A leucine in a short loop between two helices was the landmark of this site on the phage tail assembly chaperone protein (E, or 41 or 14), the target for a series of 94-residue helical minibinders. Every complex described here was modelled, and every binding outcome was predicted from those models rather than measured.

Target sequence, possibly one domain of the protein: MSDTTQDNVVVLDQPITRGETTIAQITLRKPNAGELRGVSLTELLQLDVAAIMRVTPRISIPSLTEAEVRGMDPADLVDVGGKIAGFLLKKSVRAELSPSA

Starting binder: SEGSDRRQRRALRRIERVAGDVAEALDDFAAAPKPDYAEALLRVFARGFLVSFLLLEAEKVVSPKFRGRYERARARFERLRAVNVRLLERMANE

Predicted complex (target, then binder):
């Protein structure tokens, strides 16, 4: 599989440890409508970090757990939030962030 | 304790400083030309998410001595949130 690094890689200041493996960076892919289910666009726009913590597990590669995201270094979490906010600013992604039909 | 007071004071100073940075970023965003909107907004988000996190952490440990200062910082951030929402609504209509 030839995979061009797409968007939004976050190099973690504090790598996440899973047993003997270490996640030193994650890639955030653009979310689709299903991945935003139960997450308020208004919460994200109000600078609410809790919303970032709920979305991140659904779109990170490798996929992080909610516990891992809640335990992230604040600087890393803010970087993740910035990438997610960037997705919201693109017109095509904004259309996909309307989960109600 | 003196160590707890020092930590709370440091945390509140950080919150206050970054909230000021949010206010500055919002001013920049409000004045930005369209080609710069995305970059200006990302600076608002980075600082705002940090303030949001720092307020959540401070809430867990804030003592009565520091509660007034904490509540003032929270109220300021709530006002900055409202400004951000209004600016984003403006941009969504462009």
């Amino acid at each position: 599989m030839s995979d061009t690094t797409q968007d939004n890689v976050v190099v973690l200041d504090q790598p996440i440890t899973r047993g003997e493996t270490t996640i030193a960076q994650i890639t955030l892919r653009k979310p689709n409508a299903g991945e935003l289910r139960g997450v308020s666009l208004t919460e994200l726009l109000q600078l609410d970090v809790a919303a970032i913590m709920r979305v991140t597990p659904r779109i990170s590669i490798p996929s992080l757990t909610e516990a891992e995201v809640r335990g992230m270094d604040p600087a890393d979490l803010v970087d993740v939030g910035g990438k997610i906010a960037g997705f919201l600013l693109k017109k095509s992604v904004r259309a996909e962030l309307s989960p109600s039909a | 304790s003196e160590g707890s007071d020092r930590r709370q004071r440091r945390a509140l100073r950080r919150i206050e400083r970054v909230a000021g940075d949010v206010a500055e970023a919002l001013d920049d965003f409000a004045a930005a030309p369209k080609p710069d909107y995305a970059e200006a907004l990302l600076r608002v988000f980075a600082r705002g998410f940090l303030v949001s996190f720092l307020l959540l952490e401070a809430e867990k440990v804030v003592s009565p001595k520091f509660r007034g200062r904490y509540e003032r910082a929270r109220a300021r951030f709530e006002r900055l949130r409202a400004v951000n929402v209004r600016l984003l609504e403006r941009m969504a209509n462009e």

The starting binder had no reliably defined position on the target. It served as the first baseline, and a design replaced the baseline only by ranking higher.

S52Y, in the binder's second helix, ranked lower. A small hydroxyl side chain had become a bulky phenol, but neither version was placed with confidence, so no particular contact could be blamed.

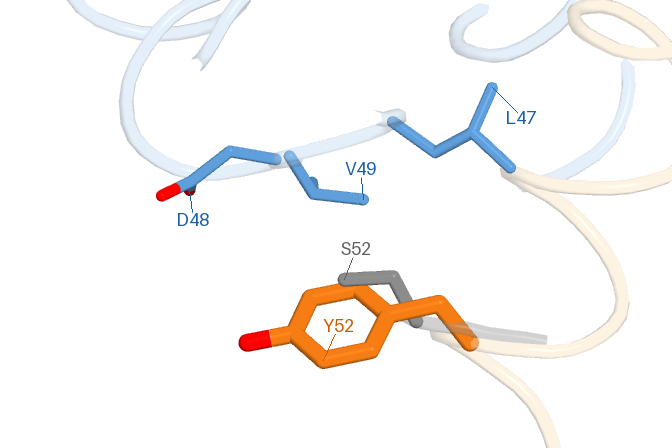
S52Y is shown with the old side chain in gray, the new one in orange, and target Leu47, Asp48 and Val49 in blue. Dashes in these pictures mark polar contacts in a single prediction; the text counts only contacts that most of the models share.

With R81Q, in the third helix, predicted binding was reduced. Glutamine kept some hydrogen-bonding capacity while giving up arginine's charge and reach. The binding geometry remained uncertain, leaving open which property mattered.

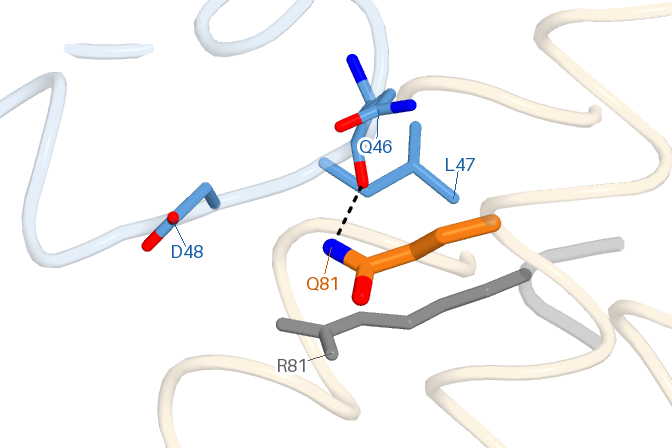
R81Q is shown beside target Gln46, Leu47 and Asp48.

N84Q, one turn further along, was also expected to hurt. It preserved the amide and lengthened the side chain by a methylene group, but there were no dependable contacts to explain the cost.

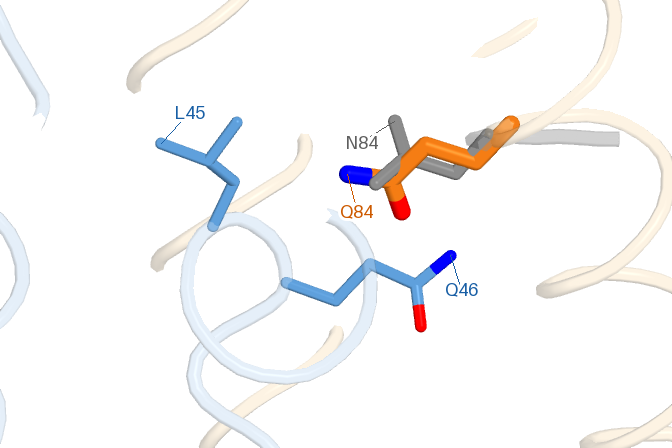
N84Q is shown near target Leu45 and Gln46, with the old binder laid onto the new pose.

The second-helix change L41Y was inferior by the score. Tyrosine is larger and more polar than leucine, though with the complex still unresolved, neither difference could be tied to the result.

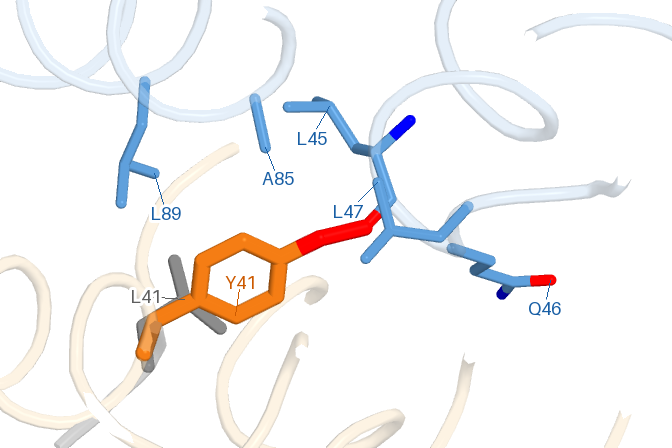
L41Y is shown with target Leu45, Gln46, Leu47, Ala85 and Leu89.

F77N ranked lower as well. It exchanged an aromatic ring on the third helix for a small polar amide. The loss of hydrophobic surface may have mattered, but no trustworthy pose was available before or after.

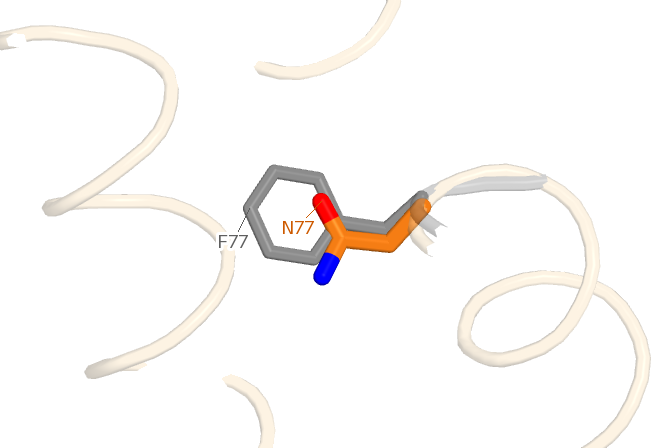
F77N is shown with the old binder laid onto the new pose and no target residue close enough to draw.

F49M left predicted binding about the same. A flexible hydrophobic chain in place of this second-helix ring did not settle the binder on the target, and the starting sequence remained the baseline.

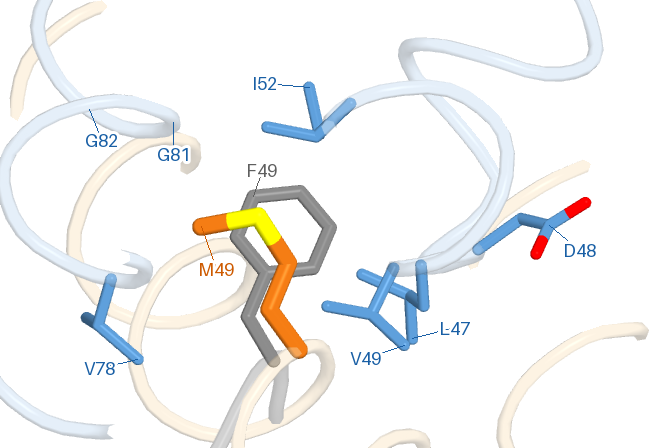
F49M is shown among target Leu47, Asp48, Val49, Ile52, Val78, Gly81 and Gly82.

V85A, in the third helix, was expected to help and was carried forward. The binder now had a pose from which contacts could be read, yet its Ala85 made no consistent contact with the target. The benefit was presumably indirect: alanine suits a helix better than beta-branched valine and leaves more room for its neighbours.

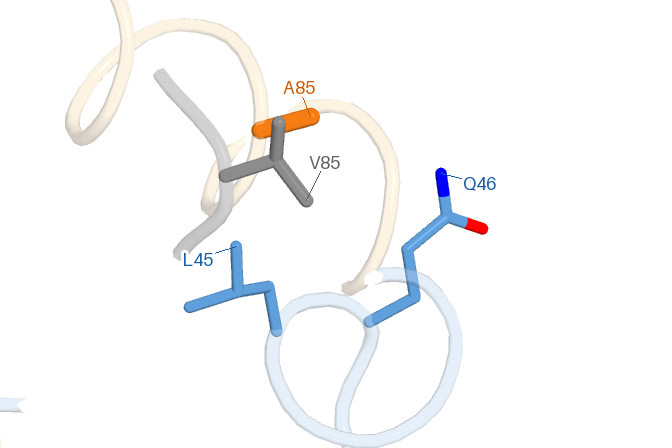
V85A is shown near target Leu45 and Gln46.

On this new baseline, F45D made the modelled interface deteriorate sharply. Phe45, in the binder's second helix, had rested against target Leu45, Ala85 and the loop leucine, Leu47. With aspartate the defined pose was lost, probably because a short, charged side chain covers such a nonpolar patch poorly and is costly to remove from water.

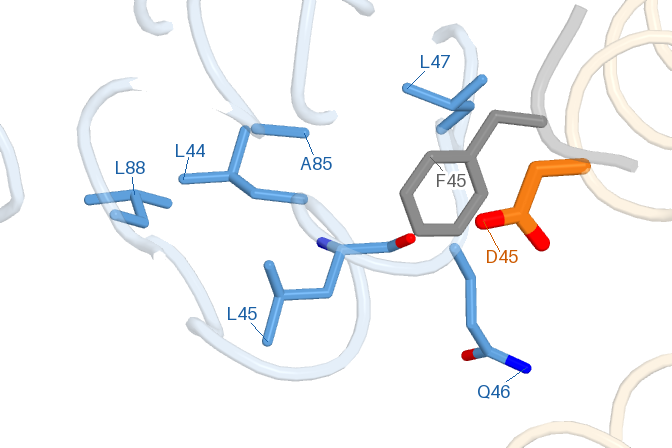
F45D is shown with target Leu44, Leu45, Gln46, Leu47, Ala85 and Leu88.

G48W ranked far lower. Binder Gly48, a turn along the same helix, had only grazed target Leu47, and the tryptophan design could not be placed reliably. A light contact need not mean spare room, and the large indole may have kept the helix from approaching the loop.

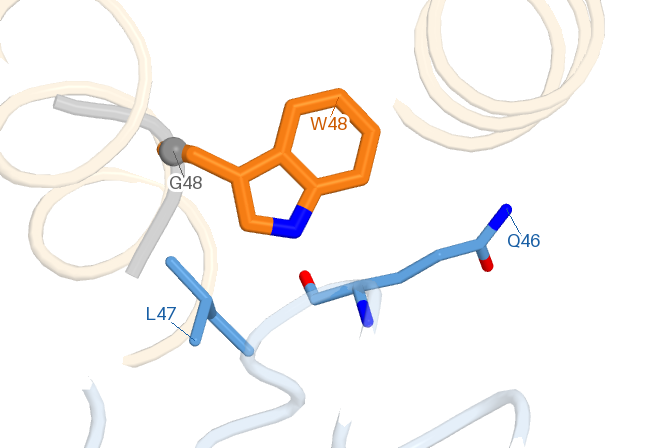
G48W is shown beside target Gln46 and Leu47.

F77Y reduced predicted binding. Binder Phe77 had lain against target Leu47, and adding just a hydroxyl left the pose uncertain. The tip of the ring may have had neither space nor a partner for a polar group.

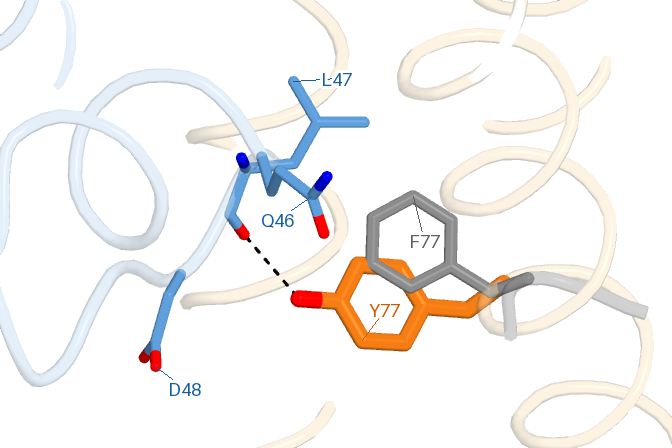
F77Y is shown with target Gln46, Leu47 and Asp48.

F77L, at the same position, was far inferior by the score. Leucine kept the hydrophobic character, but the arrangement against target Leu47 was no longer dependable. Together with the asparagine and tyrosine results, this suggested that the position needed both the shape of a phenyl ring and its lack of polarity.

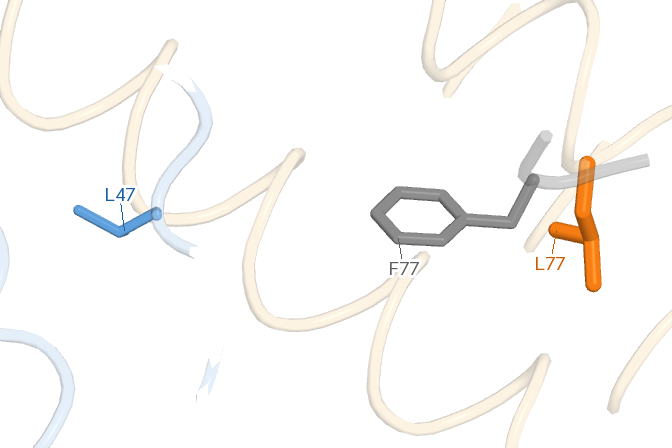
F77L is shown next to target Leu47.

M91E, near the end of the third helix, left the ranking essentially unchanged and was not kept. Binder Met91 had leaned on target Arg94, whereas glutamate found no lasting partner, despite the possibility of a salt bridge. The methionine contact therefore appeared dispensable.

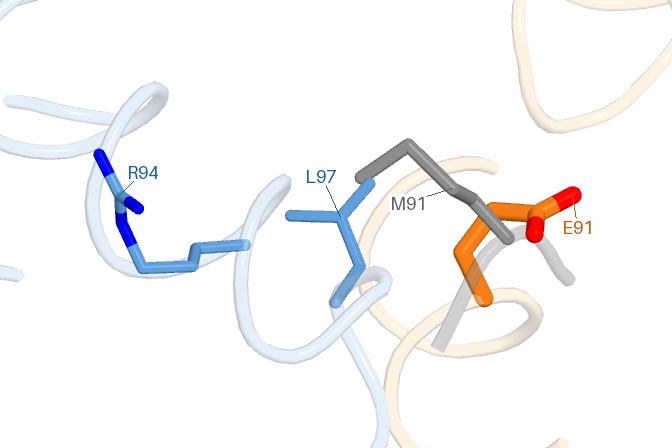
M91E is shown with target Arg94 and Leu97.

With F49L the modelled interface improved greatly, and the change joined V85A in the baseline. Binder Phe49 had contacted target Leu47, Asp48, Ile52 and Gly81; leucine kept these and added target Val49 and Val78. Its neighbours adjusted too. Binder Phe45 gained target Gly81 and Gly82 while losing Leu47, and binder Leu50 parted from target Val78.

A compact, branched side chain plausibly fitted between the target's loop and helices better than a flat ring. Methionine had brought no such gain, which hinted that shape mattered beyond hydrophobicity, although that comparison was made before V85A.

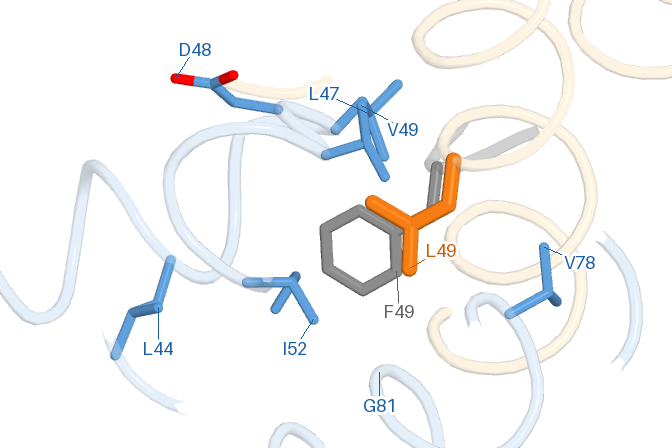
F49L is shown among target Leu44, Leu47, Asp48, Val49, Ile52, Val78 and Gly81.

L56S was expected to hurt severely. Leu56, in the binder's second helix, had made only glancing contact with target Val49, yet with serine the binder had no settled position. So slight a contact did not explain the loss; leucine may also have supported the binder's own fold.

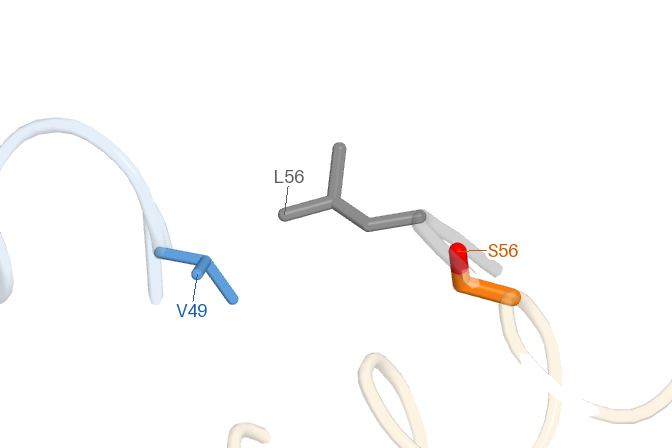
L56S is shown beside target Val49.

A46K+F53Y, both in the second helix, ranked higher, and the pair entered the baseline. Binder Ala46 had scarcely reached target Val78, while lysine packed against it, presumably through the hydrocarbon part of its side chain. Binder Phe53 had touched target Val49, Met53, Pro74 and Leu77, of which tyrosine retained Val49 and Pro74. One position thus gained contact as the other lost some, and because neither change was tried alone, the credit could not be divided.

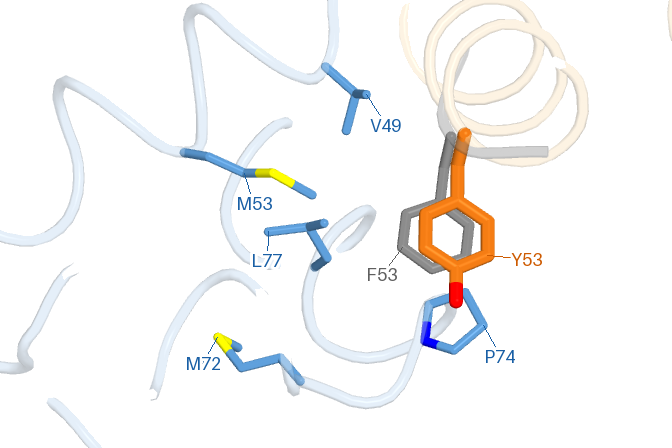
F53Y is shown with target Val49, Met53, Met72, Pro74 and Leu77.

Predicted binding was greatly reduced by F45A. In this baseline, binder Phe45 spanned target Leu44, Leu45, Leu47, Gly81 and Ala85, and trimming it to a methyl group left no reliable pose. Since neutral alanine fared badly just as aspartate had, loss of the broad nonpolar ring was the likely common cause.

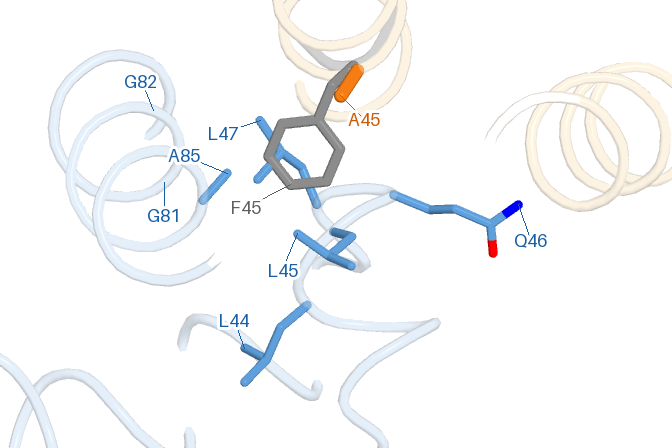
F45A is shown with target Leu44, Leu45, Gln46, Leu47, Gly81, Gly82 and Ala85.

S52I caused a large deterioration of the modelled interface. Binder Ser52 had nestled against target Val49 and formed a hydrogen bond to its backbone. Isoleucine's side chain cannot make that bond, and the binder's placement became uncertain. Tyrosine had also ranked lower here, which suggested a need for a small residue with its hydroxyl close to the helix.

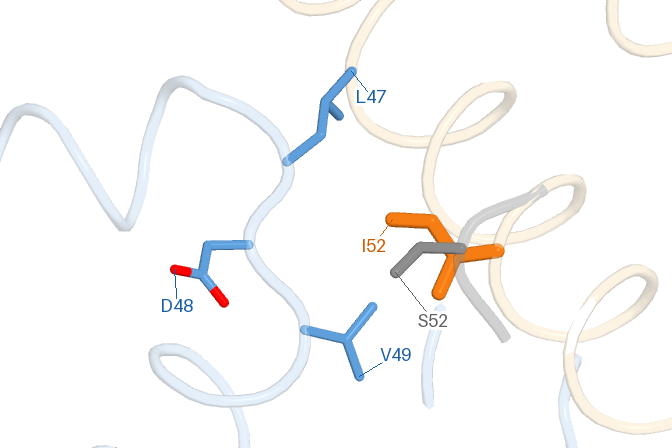
S52I is shown beside target Leu47, Asp48 and Val49.

The best design overall was A46K+F49L+F53Y+V85A, which ranked far higher than the start and had a confidently predicted interface.

Its sequence: SEGSDRRQRRALRRIERVAGDVAEALDDFAAAPKPDYAEALLRVFKRGLLVSYLLLEAEKVVSPKFRGRYERARARFERLRAVNARLLERMANE

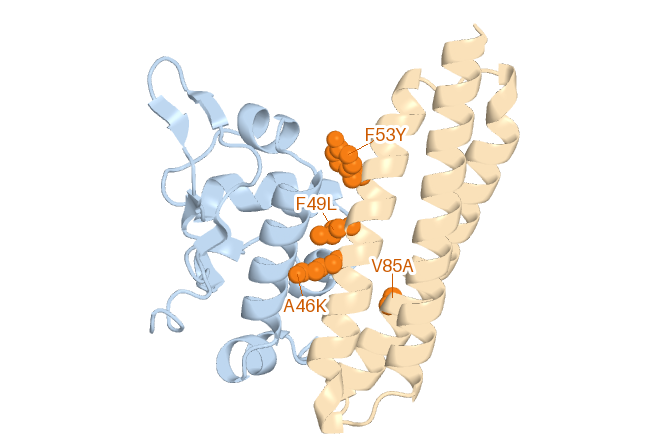
The whole final complex is shown with the target in pale blue, the binder in pale orange, and the side chains that differ from the start as orange spheres.

The predictions favored a binder that surrounded target Leu47 and covered the adjoining helices with closely fitted nonpolar side chains. At the centre, the binder's second helix supplied a broad aromatic ring at Phe45 and a branched aliphatic chain at Leu49, while its third helix brought the plain phenyl ring of Phe77 against the loop leucine. Around them, binder Val44 also met target Leu47, binder Leu41 and Leu42 covered target Leu89, and binder Leu88 lay against target Leu45.

The favored polar contacts were to the target's backbone. Binder Ser52, Arg81 and Asn84 formed hydrogen bonds to target Val49, Gln46 and Leu45, respectively, and every replacement tried at those binder positions ranked lower. Elsewhere on the binder, the models preferred Lys46 and Tyr53 as a pair, a small residue at position 85, and leucine over serine at position 56. They argued against shrinking or charging position 45, altering the ring at position 77, or adding bulk at positions 48 and 52, where the binder passed close to the target's loop.